# Design review: an antibody Fv against an archaeal GYD domain-containing protein

The target was a GYD domain-containing protein from Archaea, possibly a single domain of the full protein.

Target sequence: MKCETQTQNVGIYGIYGTHTTEACPLFNEENRKLLLEVASTFENDASKKGIKVISMYHSGLEHTFEWIVEAPGAHAIQDLMVQTKVAKFNSTKIVPLRTTQDVVEYCQSIE

Starting Fv: VH: QVQLLESGAELARPGASVKLSCKASGYTSTNGQFQWVRQRPGQGLEWIGAINPKYGVTRYSQKFKGKATLTADTSSSTASMQLSSLASEDSAVYYCAREEGVDDYWGQGTSVTVSS VL: DIQMTQSPSSLSASLGGKVTITCKANQDITKSVAWYQHKPGKGPRLLIYYASNLKSGISSRFSGSGSGRDYSFSISNLEPEDAATYYCLQEYDSVYTFGGGTKLEIK

The two are predicted to dock like this:
């Protein structure tokens, strides 16, 4: 893990979103336009907050998405979701994650 | 290492158009953007607009809508800005930049002079 | 377009001193602010992003802070090379906006 002179909770986070059928970009023109703009600008906007996008996946049948990022903390992610307006039509969760290796190392330190 | 090559200085008459170009080389991201900024003599920086070459999406400050037209060549990582209906107020140094995340790469500026 | 009101428009300071420059947005911009240095004959140089993050390779003498609509940028231990014009840039909206700039002179 590369230290960037910050003392906050730099780490891996899952961003999990869901939207209603009425808000879905497949059926909602305004949110479709927003999604297309997000697709073209999101990684640039994220990096300007110290957020590195690891992966971005969507499940259209479930009206959900899963984005995995590395970020300096949850607040930077929240600012990004508000700035990009993804939070306008999605309920989002920001979940701190650890790698399996991190979990193993922690477990080995017990006892 | 990203390098920017800007087109050369322009001298134009009022009412004419000019086209400035900005070529980036050495970048590794396909989702970076080009942006354009100007500085008139004795004034501060003004943001003109940006283009994402991958998607062709353009954005313009309100002041430059109808004045500036941004295009990008999808094969050569070259952005161009056409300035139309030139007036003396458009005499300025114009900068392009390529953004790759938080890494930004700026040109040295291209002078445009509009005189009668 | 979002407006950024930067102050002061110019200032003079002594070597080794400290200066602070402010920008106020006309709406909440959620720390989507960058600070740039611009010297004649060169392109702008990014110093601070996301209101307070120091760009890699930039001296820790530069710092930024703020939230909501109000943002500050400071330079400590002023050096001769710090003489330049400094700008805030909001990057919250799809259309970016510079502040009016602050010309810093070193005595």
């Amino acid at each position: 893990m590369k230290c960037e002179t910050q003392t906050q909770n730099v780490g891996i986070y899952g961003i999990y979103g869901t939207h209603t059928t009425e808000a879905c970009p497949l059926f909602n023109e305004e949110n479709r336009k927003l999604l297309l703009e997000v697709a073209s600008t999101f990684e640039n906007d994220a990096s300007k907050k110290g957020i590195k996008v690891i992966s971005m996946y969507h499940s259209g049948l479930e009206h959900t998405f899963e984005w995995i990022v590395e970020a300096p903390g949850a607040h930077a992610i929240q600012d990004l979701m508000v700035q990009t307006k993804v939070a306008k039509f999605n309920s989002t969760k920001i979940v701190p994650l650890r790698t399996t290796q991190d979990v193993v190392e922690y477990c080995q330190s017990i006892e | 290492q990203v390098q920017l090559l800007e087109s050369g200085a322009e001298l134009a008459r009022p009412g004419a158009s000019v086209k400035l170009s900005c070529k980036a080389s050495g970048y590794t991201s396909t989702n970076g953007q080009f942006q354009w900024v100007r500085q008139r003599p004795g004034q501060g920086l003004e943001w003109i607009g940006a283009i994402n070459p991958k998607y062709g999406v353009t954005r313009y400050s309100q002041k430059f809508k109808g004045k500036a037209t941004l295009t990008a060549d999808t094969s050569s990582s070259t952005a161009s800005m056409q300035l139309s209906s030139l007036a003396s107020e458009d005499s300025a140094v114009y900068y392009c930049a390529r953004e790759e995340g938080v890494d930004d790469y700026w040109g040295q500026g291209t002078s445009v002079t509009v005189s009668s | 377009d979002i407006q950024m009101t930067q102050s002061p428009s110019s200032l003079s300071a002594s070597l080794g001193g400290k200066v602070t420059i402010t920008c106020k947005a006309n709406q909440d911009i959620t720390k989507s602010v960058a600070w740039y240095q611009h010297k004649p004959g060169k392109g702008p140089r990014l110093l601070i992003y996301y209101a307070s993050n120091l760009k890699s390779g930039i001296s820790s003498r530069f710092s930024g802070s703020g939230s909501g609509r109000d943002y500050s940028f400071s330079i400590s231990n002023l050096e001769p090379e710090d003489a330049a014009t400094y700008y805030c840039l909001q990057e919250y909206d799809s259309v970016y906006t510079f502040g009016g700039g602050t010309k810093l002179e070193i005595k």

The site was largely helical, spanning target residues L36 to K49 and a second stretch around D79 to Q83. Numbering is sequential along each chain and follows no antibody scheme. The structures and binding effects described here, however plausible, were computed and never measured. Each step was made on and compared with the reference, the best design up to that point.

## The CDR-H3 tip and the light-chain contacts

Step 1, heavy-chain G101F, was predicted to be helpful. The glycine in CDR-H3 had only grazed target N44, S47 and K48, whereas phenylalanine lay against S47, G50, I51 and K52. Heavy-chain N31 and Q33 also gained packing on target E43 and N44, respectively. Adding a side chain probably let the loop use surface that glycine could not reach. This design became the reference.

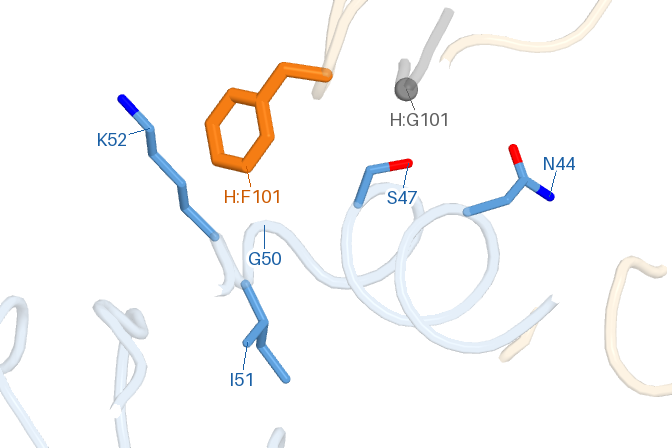
Heavy-chain G101F, with the old residue in gray, the new side chain in orange and target N44, S47, G50, I51 and K52 in blue. Only one of the repeated predictions is pictured each time, with dashes for its possible hydrogen bonds; the text follows the consensus of the predictions, so the two can differ.

Step 2 combined heavy-chain Y55F with light-chain E91Y and was predicted to be very harmful. The CDR-H2 tyrosine had rested on target S40, while the CDR-L3 glutamate had formed a salt bridge with target K48 and a backbone hydrogen bond to Q83. The variant could not be placed reliably. Trading a charge partner for a bulky ring was a plausible cause, though this step did not separate the substitutions.

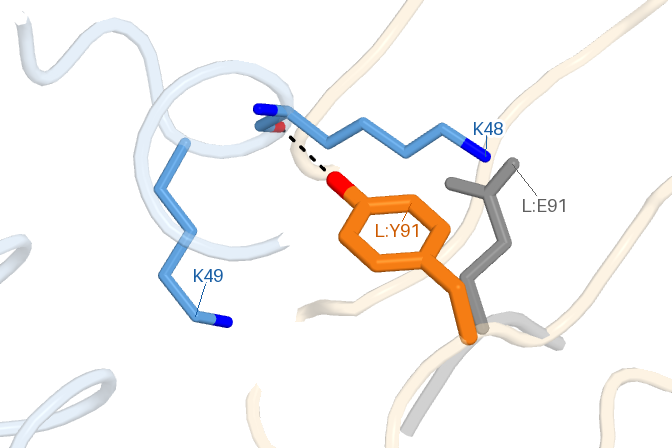
Light-chain E91Y beside target K48 and K49.

Light-chain Y50W, in step 3, was also predicted to be very harmful. This CDR-L2 tyrosine had packed against target K49, A76 and D79 and hydrogen-bonded to D79. Tryptophan is larger and lacks the hydroxyl, so it may have spoiled both fit and bonding, but there was no trustworthy pose to confirm this.

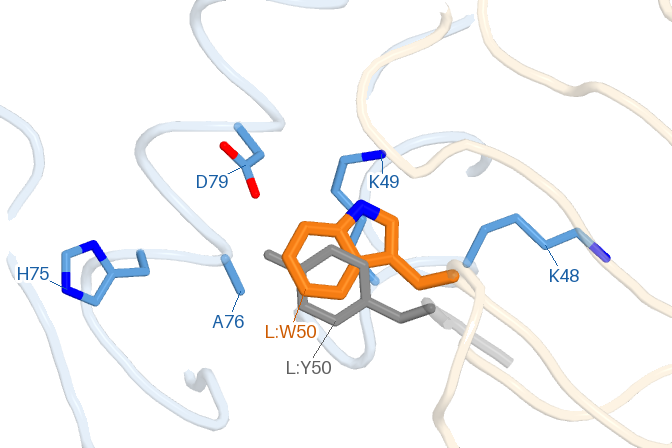
Light-chain Y50W with target K48, K49, H75, A76 and D79.

In step 4, light-chain S32L and Y49V together were predicted to be severely harmful. The CDR-L1 serine had hydrogen-bonded to target K49 and Q83, and the framework tyrosine had lightly brushed K48, K49 and G50. Leucine's side chain cannot make such bonds, but with the binding mode unresolved, neither substitution could be singled out.

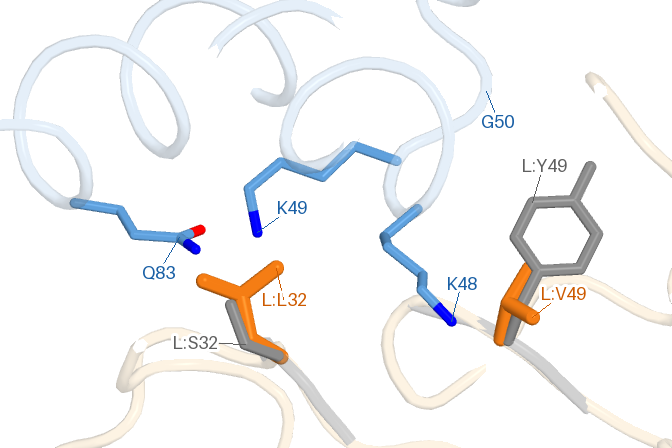
Light-chain S32L and Y49V, laid onto the earlier pose, near target K48, K49, G50 and Q83.

## Around target N44 to K52

Step 5 introduced heavy-chain V102R, which was predicted to be harmful. The CDR-H3 valine had made marginal contact with target S47 and G50, and arginine packed on G50. These contacts did not explain the loss, although a positive charge may have been unwelcome in this lysine-rich stretch of the target.

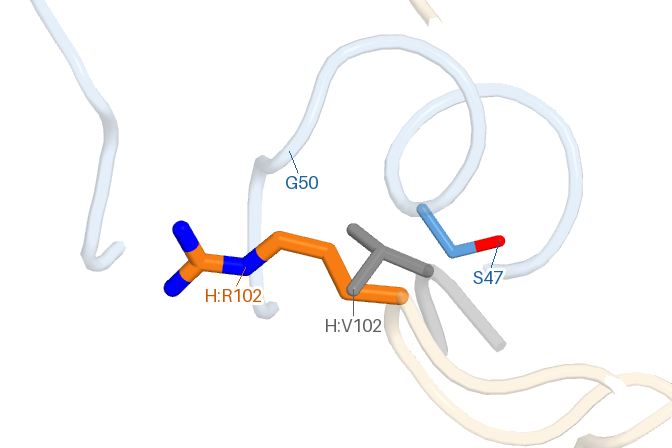
Heavy-chain V102R next to target S47 and G50.

A harmful effect was likewise predicted for step 6, light-chain Y96D. The CDR-L3 tyrosine had hydrogen-bonded to target N44 and packed against K48. Aspartate replaced those contacts with a salt bridge to K48, while heavy-chain R59 came close to the same lysine. The new ion pair apparently did not repay the lost contacts and the like-charge approach.

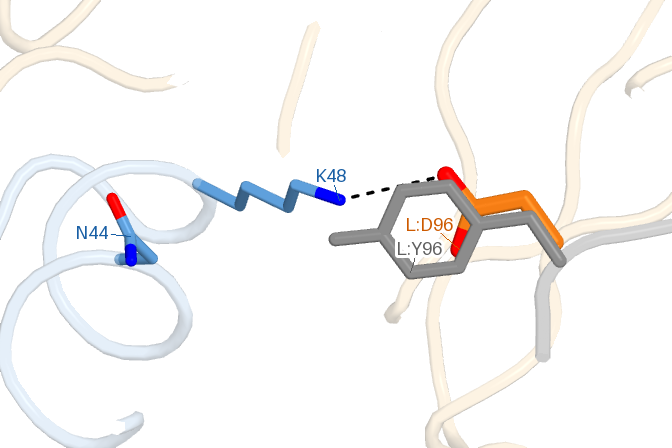
Light-chain Y96D with target N44 and K48.

Step 7, heavy-chain F101W, was predicted to be harmless but brought no gain. Tryptophan kept the packing on target G50 and K52 and gave up that on S47 and I51. The larger ring seemed to offer no advantage, and the reference kept phenylalanine.

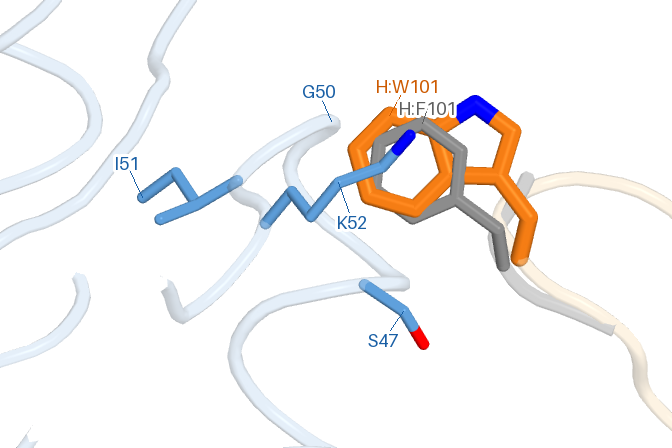
Heavy-chain F101W beside target S47, G50, I51 and K52.

Heavy-chain Q33T, in step 8, was predicted to be harmful. Glutamine in CDR-H1 had both packed against target N44 and hydrogen-bonded to it, and threonine retained only the packing. This suggested that the position needed a polar group able to reach a partner.

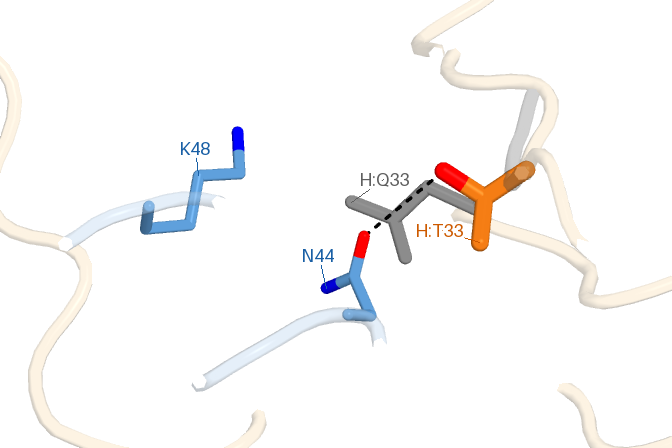
Heavy-chain Q33T near target N44 and K48.

## The light chain against target K48, K49 and Q83

Step 9 paired light-chain S32L with Y50R and was predicted to be very harmful. It removed the serine that bonded to target K49 and Q83 along with the tyrosine that covered K49, A76 and D79. No dependable pose emerged, so the share of each substitution remained unknown.

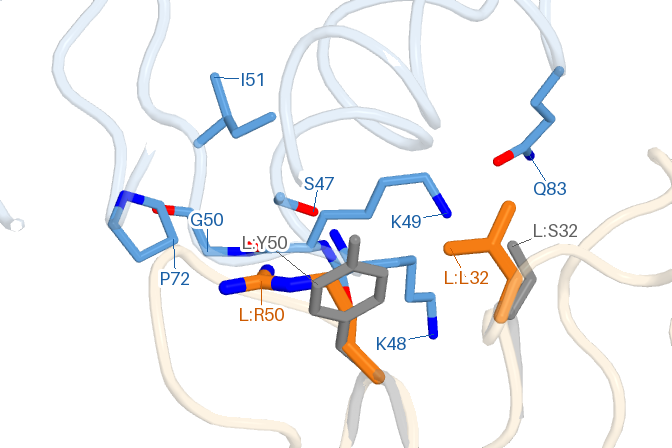
Light-chain Y50R and S32L, laid onto the earlier pose, with target S47 to I51, P72 and Q83.

For step 10, heavy-chain N31L with light-chain E91L, the predicted effect was harmful. In CDR-H1, leucine still touched target E43 but lost asparagine's hydrogen bond to it. In CDR-L3, leucine preserved the packing on target K48 and the backbone bond to Q83 but lost the salt bridge, and light-chain Y96 no longer packed on that lysine. Both positions thus gave up a polar interaction, and either loss could have mattered.

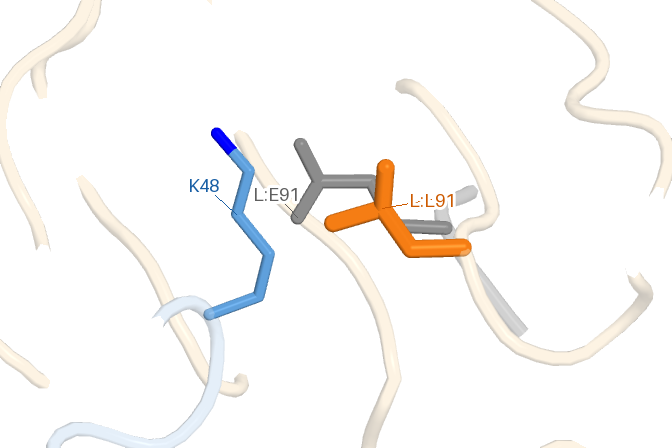
Light-chain E91L beside target K48.

Step 11 made light-chain E91Y alone, and it was predicted to be very harmful. Without the glutamate that had paired with target K48, the Fv found no convincing placement. This substitution was therefore enough to produce a loss like that of step 2, probably through some combination of missing charge and excess bulk.

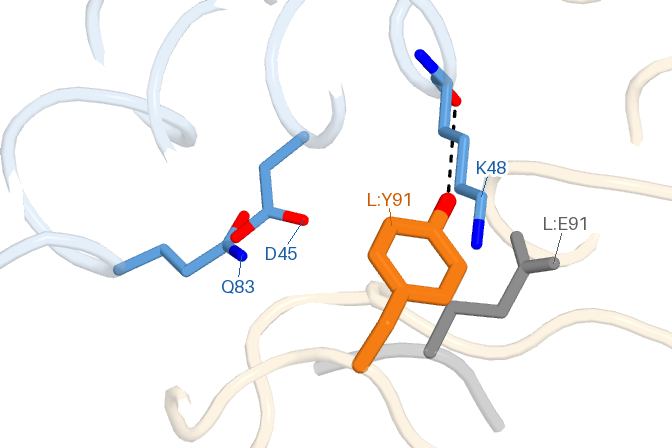
Light-chain E91Y with target D45, K48 and Q83.

## The heavy chain along the target helix

In step 12, heavy-chain Q33N was predicted to be helpful. The shorter amide hydrogen-bonded to the backbone of target S40 instead of to N44, and the pose shifted. Heavy-chain N52 gained packing on target S40, heavy-chain V57 reached L36, and heavy-chain Y55 moved from S40 to A39. Heavy-chain N31 and F101 lost their packing on target E43 and G50, respectively. Unlike threonine, asparagine still made a hydrogen bond, and its shorter reach may have seated CDR-H2 better than glutamine did. It was carried into the new reference.

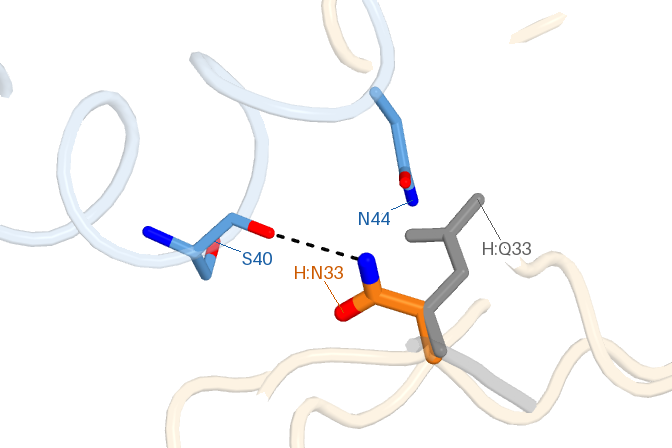
Heavy-chain Q33N with target S40 and N44, the old binder laid onto the new pose.

Heavy-chain F101D, step 13, was predicted to be harmless, with no clear change either way. In the shifted pose, phenylalanine had packed on target E43 and S47 and made a backbone hydrogen bond to N44. Aspartate kept the S47 contact and the backbone bond, suggesting that this pose did not require an aromatic ring. Phenylalanine stayed in the reference.

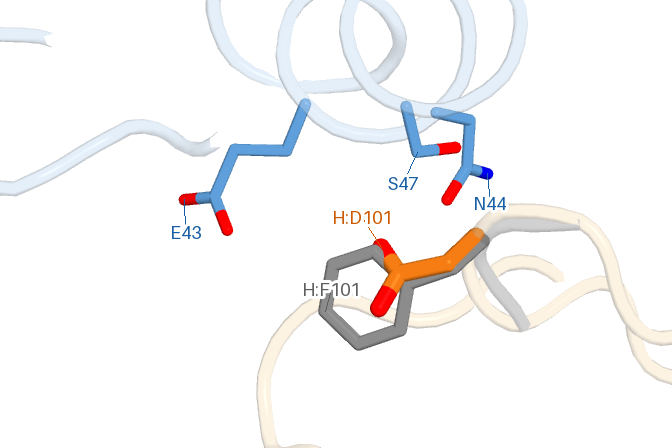
Heavy-chain F101D near target E43, N44 and S47.

Step 14, heavy-chain V57S with light-chain Y96F, was predicted to be strongly harmful. The CDR-H2 valine had covered target L36 and S40, whereas serine scarcely reached S40. Phenylalanine packed on target K48, where tyrosine had only skimmed D45 and K48. The pose moved, breaking the contacts of heavy-chain N33 and N52 with target S40 and of heavy-chain R59 with T41. New contacts elsewhere with target S40, K52 and Q83 apparently did not compensate, and the damage could not be assigned to either substitution.

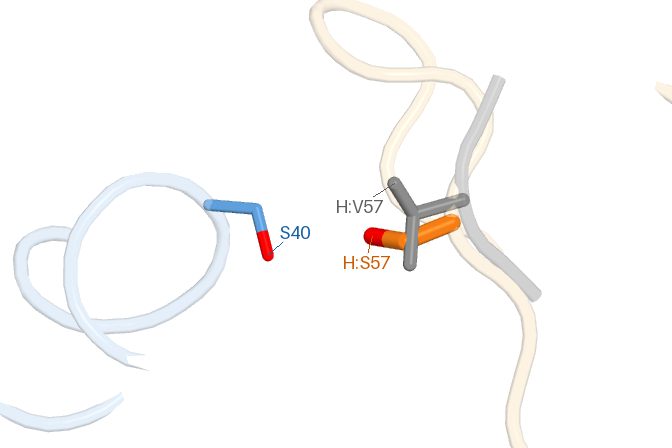
Heavy-chain V57S beside target S40, the old binder laid onto the new pose.

A very harmful effect was predicted for heavy-chain E99V in step 15. The CDR-H3 glutamate had packed on target N44 and formed a salt bridge with K48. Valine offered that lysine only nonpolar contact, and the lost charge pairing probably outweighed a hydrogen bond gained between light-chain S32 and target Q83.

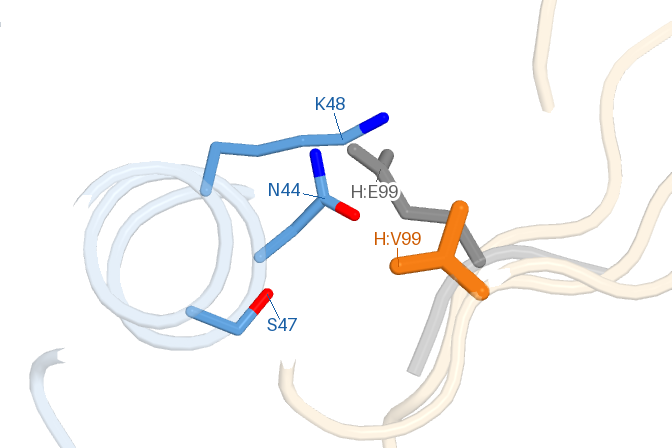
Heavy-chain E99V with target N44, S47 and K48, the old binder laid onto the new pose.

## The CDR-L3 and CDR-H2 contacts

Step 16, light-chain Y92S, was predicted to be harmful. The CDR-L3 tyrosine had lain against target Q83 and bonded to it through its backbone, while serine hardly touched it. Light-chain S32 gained a bond to target Q83, but this seemed a poor replacement for the tyrosine's contacts.

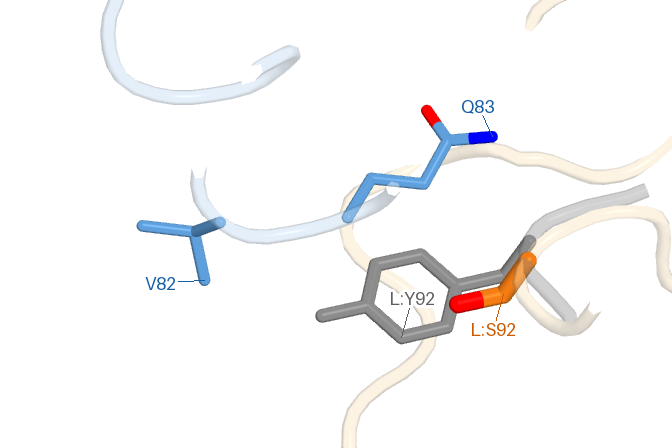
Light-chain Y92S next to target V82 and Q83.

Light-chain T30G and E91D, made together in step 17, were predicted to be helpful. Neither threonine nor glycine at the CDR-L1 position had a steady target contact. Aspartate kept the salt bridge to target K48 and the backbone bond to Q83, and added packing on K48 that glutamate lacked in this pose. The shorter acid may have fitted better, although an indirect effect of glycine could not be excluded. Both substitutions entered the reference.

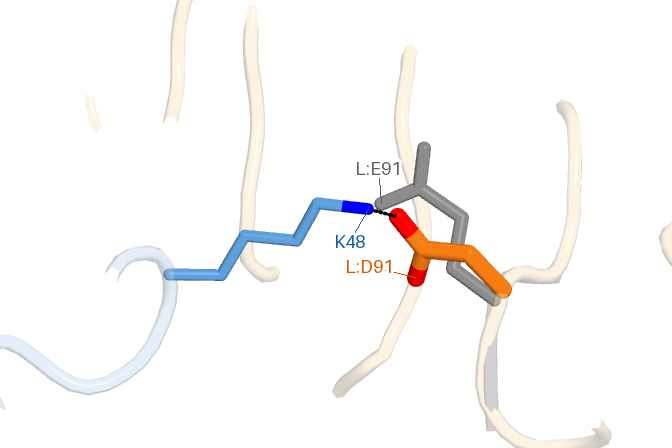
Light-chain E91D beside target K48.

Step 18 combined heavy-chain Y55L and R59Y and was predicted to be very harmful. These CDR-H2 residues had rested on target A39 and T41, respectively. The changed shapes may have unseated the loop, but the variant's pose was too uncertain to tell.

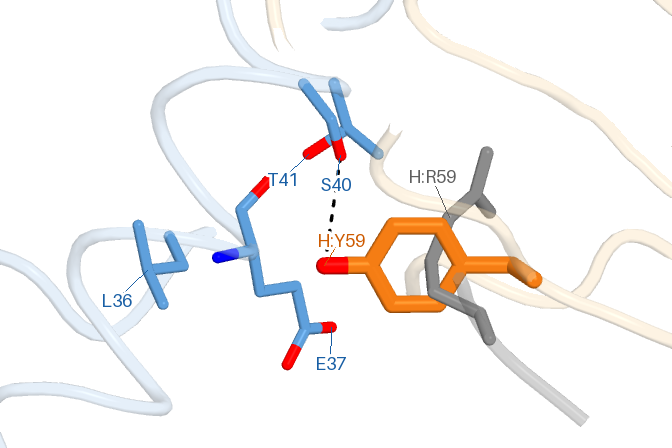
Heavy-chain R59Y with target L36, E37, S40 and T41.

## The interface as a whole

The best design came from step 17: VH: QVQLLESGAELARPGASVKLSCKASGYTSTNGNFQWVRQRPGQGLEWIGAINPKYGVTRYSQKFKGKATLTADTSSSTASMQLSSLASEDSAVYYCAREEFVDDYWGQGTSVTVSS VL: DIQMTQSPSSLSASLGGKVTITCKANQDIGKSVAWYQHKPGKGPRLLIYYASNLKSGISSRFSGSGSGRDYSFSISNLEPEDAATYYCLQDYDSVYTFGGGTKLEIK

It carried heavy-chain Q33N and G101F and light-chain T30G and E91D, and was predicted to bind far better than the starting Fv. Its confidently modelled interface also included hydrogen bonds from heavy-chain N31 to target A39 and E43, one from light-chain S94 to target E37, and a salt bridge from light-chain D93 to target K85.

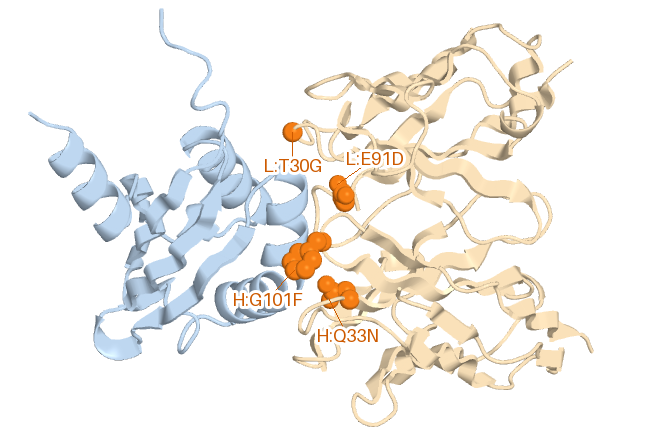
The final complex, with the target in pale blue, the binder in pale orange and side chains that differ from the start as orange spheres.

The predictions favored two acidic partners for target K48, heavy-chain E99 and light-chain D91. Along the helix, they favored a short hydrogen-bonding amide at heavy-chain 33 and more than glycine at heavy-chain 101, where tryptophan and aspartate each matched phenylalanine when tried. On the light chain, they preferred tyrosine at position 50 against target K48 and K49, and at position 92 against Q83. They also supported keeping light-chain S32, heavy-chain N31 and the CDR-H2 packing residues, though only through paired substitutions.

The predictions disfavored replacing either acid with a nonpolar or aromatic residue, adding another acid at light-chain 96, placing arginine at heavy-chain 102, enlarging light-chain Y50 to tryptophan or shrinking light-chain Y92 to serine.